Nanobody replacements at a helical site on Corynebacterium Fic

The site on the Corynebacterium cell filamentation protein Fic poses a problem of mixed chemistry. Its largely helical surface sets leucine, valine and other nonpolar side chains among glutamates, glutamines and arginines, so a binder must cover greasy patches while accommodating nearby groups that are costly to remove from water.

Target sequence: MTPEQLLLVAREFCAQHKVTVTNFGALVAAASLSTAKMEGIAIHGNRVQAARAMRDLLVAYPALNAHNDAFATVCARVYMEIEDRLSLR

Starting nanobody (VHH) sequence: QVQLVESGGGLVQAGGSLRLSCTASGYTGFVLAQAWYRQAPGKERELVAAIRISGSTEYADSVKGRFTISRDNTKNTVSLQMDSLKPEDTAVYYCNARGVDFITGSVERFWGQGTQVTVSS

Predicted complex (target, then binder):
């Protein structure tokens, strides 16, 4: 997930919950953590671990003035779903 | 309650063009992807075009080069430009959206009621 994609999630979440971003650094850190690599290898072994790390980071290092637990959950869910294939079902 | 409203359908001669639009209202979450599906009489519903928040697009092989999906972020609208229409494009076209609800965190899918496109020869 790119910082730009996470900023889009934050913008829409803040508009609906009537809150504001107070720490853009937390958003950049969360986006970076979701794609973090060491020597070309992802630091997290799978997407679920990366999503949990992103959630936990945003809870511990809040980006918003309120509702950060809910925001962290939404961000992790968006990370898991962002490139899933559409089906004909 | 989320409501997807399609517009732009109608009757057109073969070789003509139509532009479908879909506007969401009452939405309380983050839209991950938007798509157009169609269903012709006696056939199964099929994906026509999709656009993800990443900007990536998908098209059915039968419409590639003729149809273009796009988003207008200023009006929260997804559009399908349909050029070089053929009689086999005649169908009910449905808007679809997939997103994450901001309250429950659940992935949800929403469908419009559909708009008729009829292409006469």
């Amino acid at each position: 997930m790119t910082p730009e994609q996470l900023l889009l999630v934050a913008r829409e979440f803040c508009a609906q919950h009537k809150v504001t971003v107070t720490n853009f650094g937390a958003l950049v850190a969360a986006a970076s953590l979701s794609t973090a690599k060491m020597e070309g290898i992802a630091i997290h072994g799978n997407r679920v671990q990366a999503a949990r790390a992103m959630r936990d980071l945003l809870v511990a290092y809040p980006a918003l003035n309120a509702h950060n637990d809910a925001f962290a959950t939404v961000c992790a869910r968006v990370y898991m779903e962002i490139e899933d294939r559409l089906s004909l079902r | 309650q989320v409501q997807l409203v399609e517009s732009g359908g109608g009757l057109v001669q073969a070789g003509g063009s139509l532009r479908l639009s879909c506007t969401a209202s009452g939405y309380t979450g983050f839209v991950l992807a938007q798509a157009w599906y169609r269903q012709a009489p006696g056939k199964e519903r099929e994906l026509v075009a999709a656009i993800r928040i990443s900007g990536s697009t998908e098209y059915a092989d039968s419409v590639k080069g003729r149809f273009t999906i796009s988003r207008d972020n200023t009006k929260n609208t997804v559009s399908l430009q349909m050029d070089s229409l053929k009689p086999e494009d005649t169908a009910v076209y449905y808007c679809n959206a997939r997103g994450v609800d901001f309250i429950t965190g659940s992935v949800e899918r929403f469908w419009g009621q559909g708009t008729q496109v009829t292409v006469s020869s």

All structures and effects described here are computed predictions, and binding has not been measured. Residues are numbered sequentially along each chain, without an antibody numbering scheme. Each mutant is built on and compared with the baseline, the best design up to that point.

I53F, in CDR2, improves predicted binding. The isoleucine rests against target I82, and the phenylalanine keeps that contact while also reaching target Q5. The larger ring probably helps by spanning more of the surface between them. This mutant becomes the baseline.

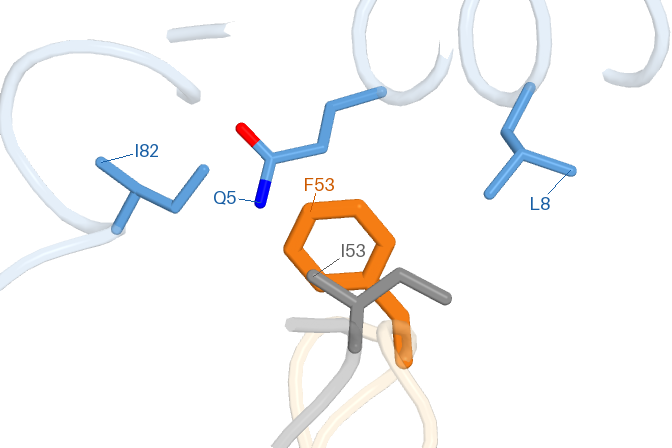
I53F near target Q5, L8 and I82, with the old side chain gray, the new one orange and target residues blue. Only one of the repeated predictions is pictured each time, with dashes for its possible hydrogen bonds; only those that persist from model to model count as bonds in the text.

F30E+R98K+F102V greatly weakens the modelled interaction. In the baseline, binder F30 covers target L8, V9, E12 and V78, binder R98 forms a salt bridge with target E81, and binder F102 lies against target E12, F13, Q16 and V74. The mutant cannot be placed reliably. Lost aromatic packing and a new charge near target E12 are plausible causes, but the replacements cannot be judged separately.

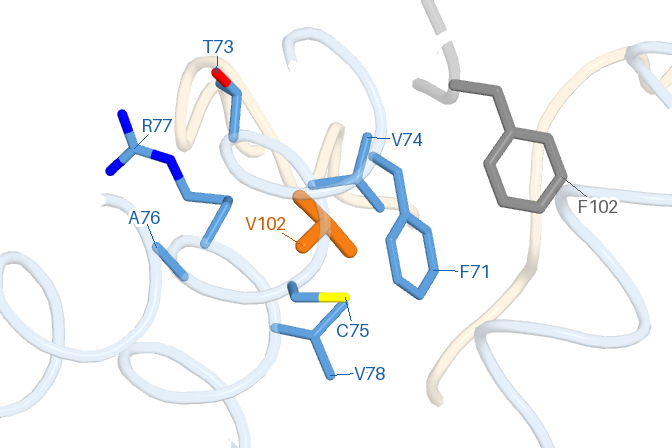
F102V, overlaid on the baseline pose, with target residues F71 through V78.

L32F+A33L+I103V is predicted to stabilize the complex. In CDR1, F32 retains the leucine's contact with target E81 but not V78. Binder L33 reaches target L88, where alanine had no consistent partner, and binder A50 joins it. Position 103 only grazes target H17 in either form. Better enclosure of target L88 may explain the gain, and all three replacements carry forward.

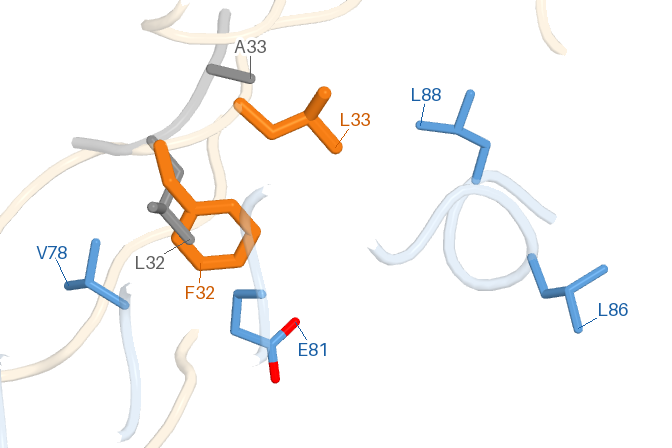
L32F and A33L with target V78, E81, L86 and L88.

With F30W+S54D, the modelled interaction gets stronger. Binder W30 stays on target V9 and E12 but leaves V78, while binder D54 turns a marginal contact with target Q5 into packing and a hydrogen bond. Binder F32 now reaches target V78 and I82, and framework Y37 meets target L88. Either replacement could be responsible, and both enter the baseline.

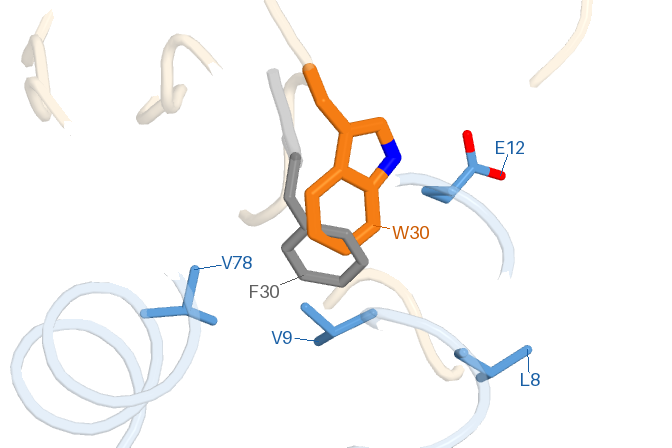
F30W with target L8, V9, E12 and V78.

F32M reduces predicted binding. Methionine preserves the contacts with target V78 and E81 but loses I82, and a new hydrogen bond from binder R98 to target S87 does not compensate. A flexible chain probably fills this space less well than a flat ring, so F32 stays.

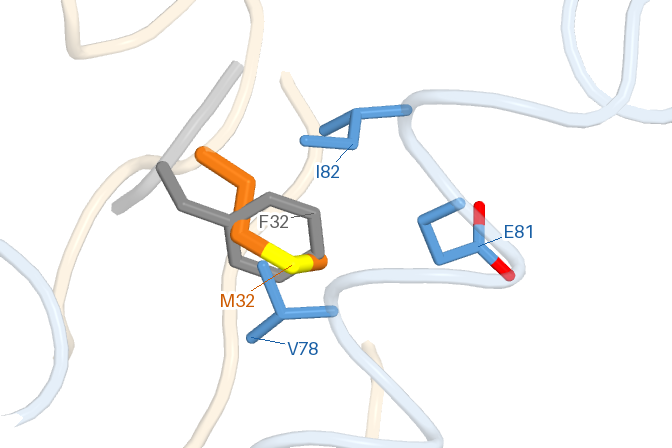
F32M with target V78, E81 and I82.

F102L+G105P leaves predicted binding essentially unchanged. In CDR3, L102 reproduces the packing against target E12, F13, Q16 and V74 and the backbone hydrogen bond to H17. Binder P105 keeps the backbone bond to target R77 and adds contacts with A70, T73 and V74. The extra packing brings no evident benefit, and neither replacement is kept.

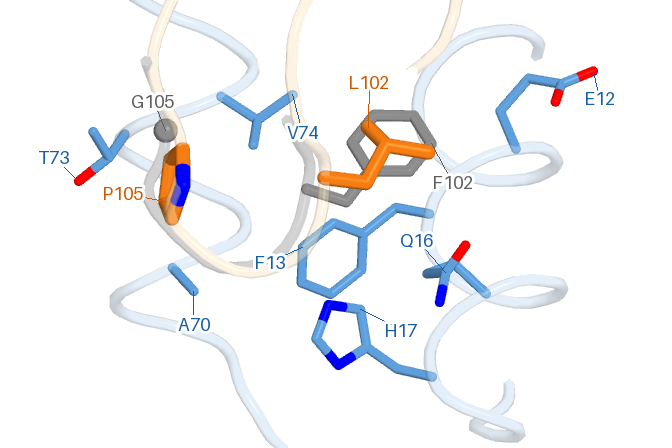
F102L and G105P with target E12, F13, Q16, H17, A70, T73 and V74.

F102V+V107A+R109H is predicted to destabilize the complex. Binder V102 holds on to target Q16 and H17 but loses E12, F13 and V74. Binder A107 no longer reaches target E81, and binder H109 offers that glutamate a hydrogen bond in place of a salt bridge. Each shorter side chain gives something up, so any could contribute.

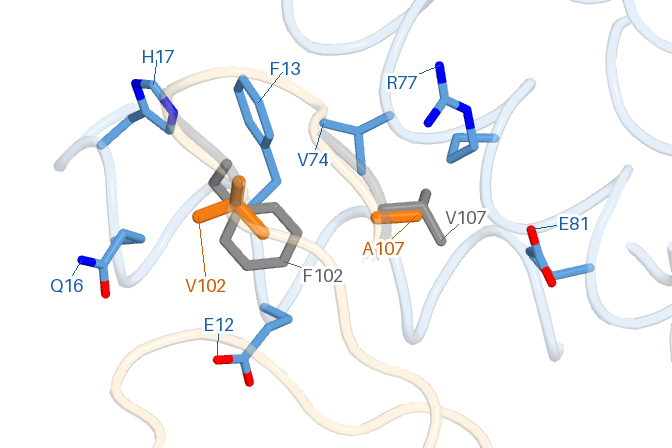
F102V and V107A with target E12, F13, Q16, H17, V74, R77 and E81.

R52P+R98K+V107Y sharply reduces predicted binding. Proline removes the hydrogen bond from binder position 52 to the backbone of target I82. Binder K98 still pairs with target E81 but lacks arginine's bonds to the E81 and S87 backbones and its contact with L88. Although binder Y107 gains a hydrogen bond to target E81, binder R109 loses its salt bridge there. The loss probably reflects a loosening of this whole network.

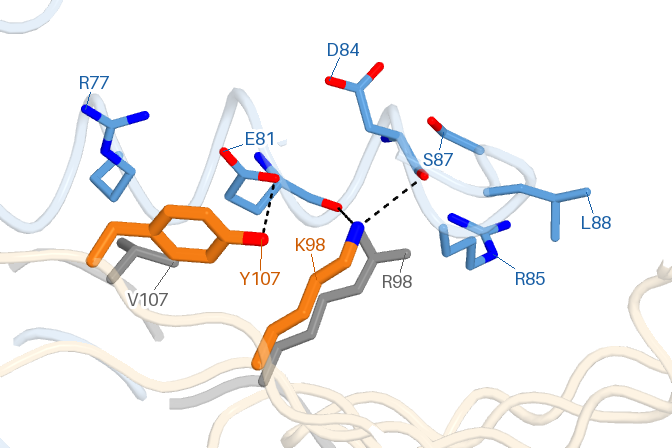
R98K and V107Y with target R77, E81, D84, R85, S87 and L88.

For F53L+V103I+S106A, the modelled interaction is much weaker. In the current baseline, binder F53 spans target Q5, L8, V9 and I82, whereas leucine reaches only Q5 and L8. Binder positions 103 and 106 remain peripheral, which makes F53L the likeliest cause, though it is not isolated. Hydrogen bonds to the target I82 and L88 backbones also disappear, and binder D54 approaches the like-charged target E4.

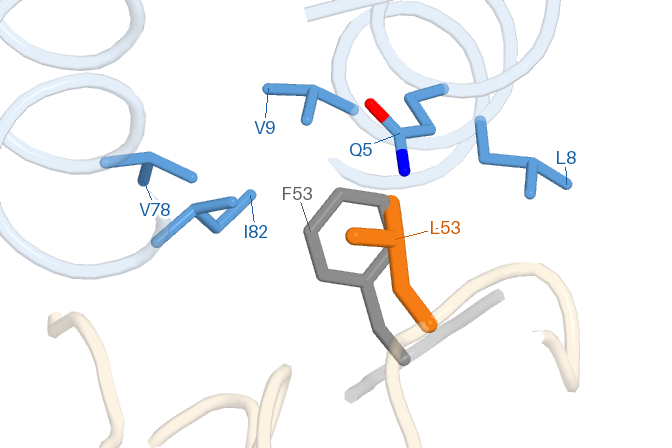
F53L with target Q5, L8, V9, V78 and I82.

S106E+V107I has little effect on predicted binding. Binder E106, like the serine, only brushes target R77 and forms no salt bridge despite its opposite charge. Binder I107 sits against target R77 and E81 as valine does, suggesting room for a slightly larger aliphatic group. The baseline stands.

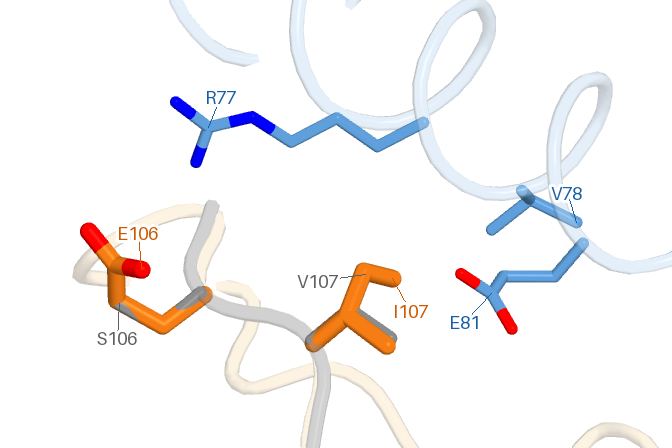
S106E and V107I with target R77, V78 and E81.

With F102L alone, predicted binding is about the same. Leucine loses target V74 but maintains packing with E12, F13 and Q16 and the backbone bond to H17. An aromatic ring therefore seems dispensable here if the side chain reaches far enough. With no gain, F102 is retained.

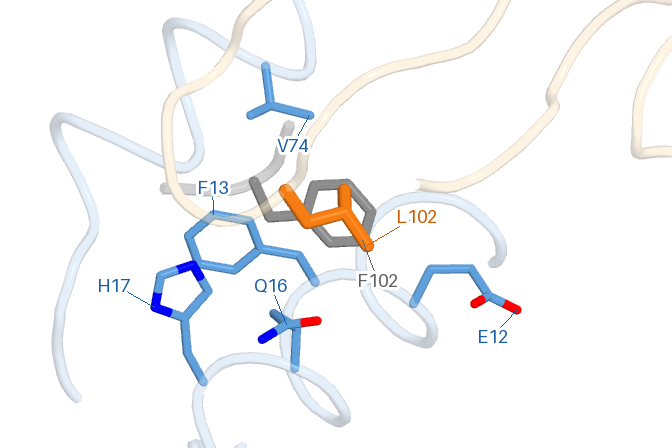
F102L with target E12, F13, Q16, H17 and V74.

R109H makes the modelled interaction neither clearly stronger nor weaker, and is not adopted. Histidine exchanges the salt bridge with target E81 for a hydrogen bond and packing. This tolerance suggests that the earlier loss with F102V+V107A+R109H comes mainly from one or both of the other replacements.

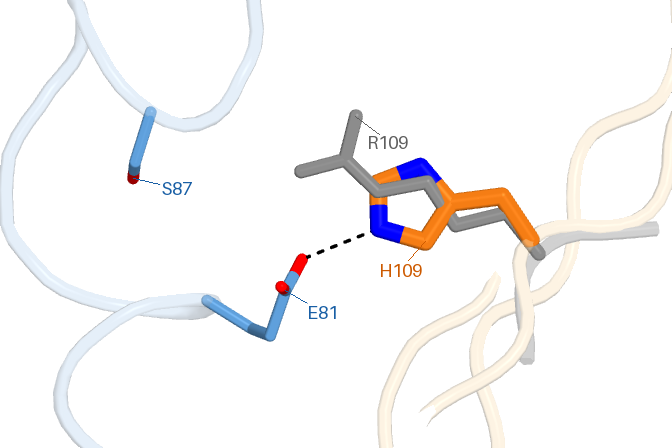
R109H with target E81 and S87.

R98Y+F102Y is predicted to destabilize the complex severely. No dependable binding arrangement emerges, so the new contacts are unknown. Tyrosine at binder position 98 cannot form the salt bridge with target E81, and at 102 it may bring a hydroxyl toward nonpolar target F13 and V74. Either could be costly.

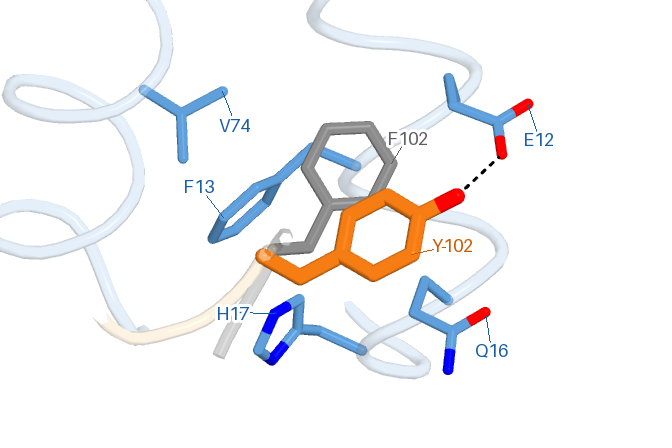
F102Y with target E12, F13, Q16, H17 and V74.

F32E greatly reduces predicted binding and leaves the nanobody's placement uncertain. The baseline ring lies against target V78, E81 and I82. A carboxylate there would face nonpolar side chains and another negative charge, which probably explains why it fares worse than methionine.

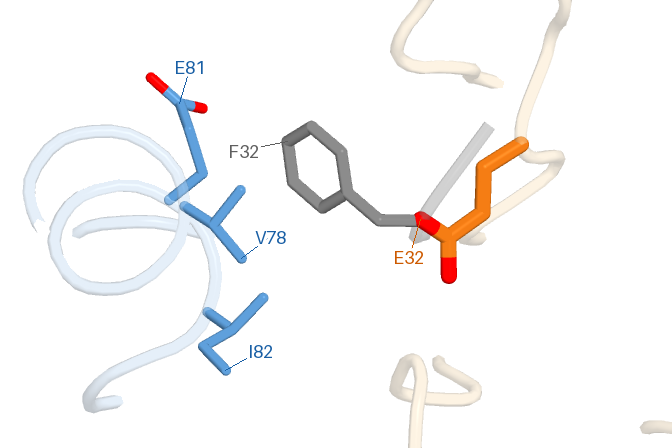
F32E, overlaid on the baseline pose, with target V78, E81 and I82.

F53Y+R98K+R109M makes the modelled interaction far weaker. Binder Y53 keeps the ring's contacts and adds target V78 and a hydrogen bond to the Q5 backbone. However, binder K98 again loses the target E81 and S87 backbone bonds, and binder M109 leaves target E81 for R89. Every mutant containing R98K has fared very poorly, suggesting that positive charge alone cannot substitute for arginine's branched hydrogen-bonding group.

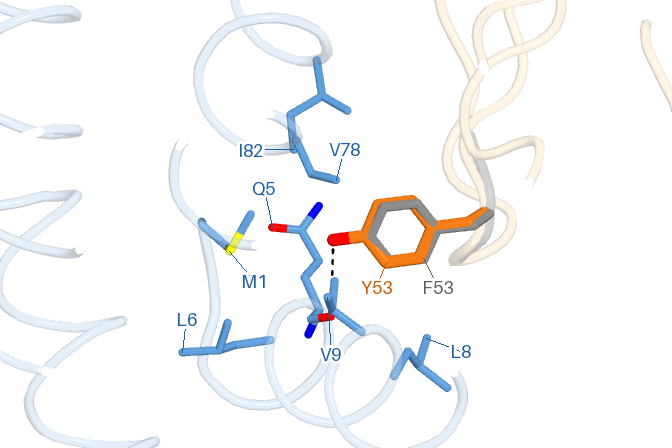
F53Y with target M1, Q5, L6, L8, V9, V78 and I82.

With V103H+V107S, predicted binding is reduced. Binder H103 makes fuller contact with target H17, but binder S107 scarcely reaches target R77 and E81. Valine probably packs against the hydrocarbon portions of these charged side chains, a role for which serine, like alanine, may be too small. An effect of H103 cannot be excluded.

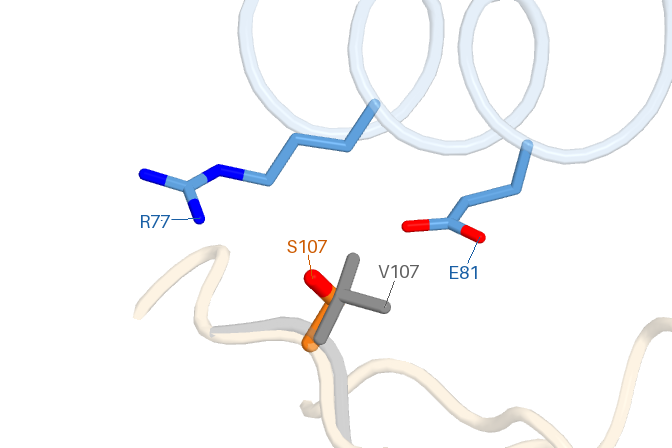
V107S with target R77 and E81.

F32N+F53H is predicted to destabilize the complex strongly. Binder N32 has no consistent partner, while binder H53 hydrogen-bonds to target Q5 and keeps I82 but loses L8 and V9. The nanobody shifts, moving its W30 from target V9 and E12 onto V78, E81 and I82. The more polar pair apparently cannot hold the original arrangement.

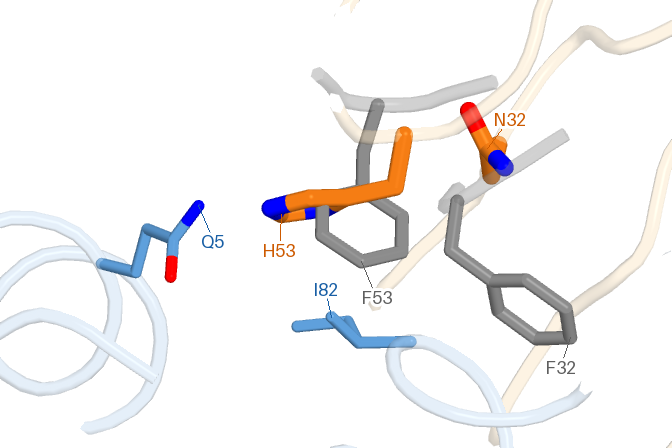
F32N and F53H with target Q5 and I82, the old binder overlaid on the new pose.

The best design overall is F30W+L32F+A33L+I53F+S54D+I103V. Its predicted binding is greatly improved over the start, and its interface is modelled with confidence.

Final sequence: QVQLVESGGGLVQAGGSLRLSCTASGYTGWVFLQAWYRQAPGKERELVAAIRFDGSTEYADSVKGRFTISRDNTKNTVSLQMDSLKPEDTAVYYCNARGVDFVTGSVERFWGQGTQVTVSS

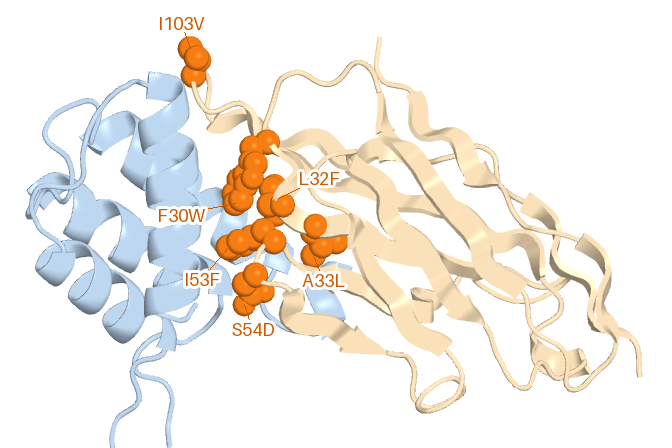
The final complex, with the target pale blue, the binder pale orange and side chains that differ from the start as orange spheres.

The predictions favor aromatic rings at binder positions 32 and 53, covering target L8, V9, V78 and I82. Around them, binder W30 lies on target V9 and E12, binder D54 hydrogen-bonds to target Q5, and binder L33 helps enclose target L88, although these gains appear only in combination. In CDR3, they favor arginine at 98 to engage both the charge of target E81 and the nearby backbone, phenylalanine or leucine at 102, and valine or isoleucine at 107. Binder positions 105, 106 and 109 tolerate some change without benefit.

The clearest replacements to avoid are a negative charge at binder position 32 and, less severely, methionine there. Evidence from combined replacements also argues against replacing R98, placing smaller or polar side chains such as asparagine at 32 or histidine at 53, and shortening position 102 to valine or 107 to alanine or serine.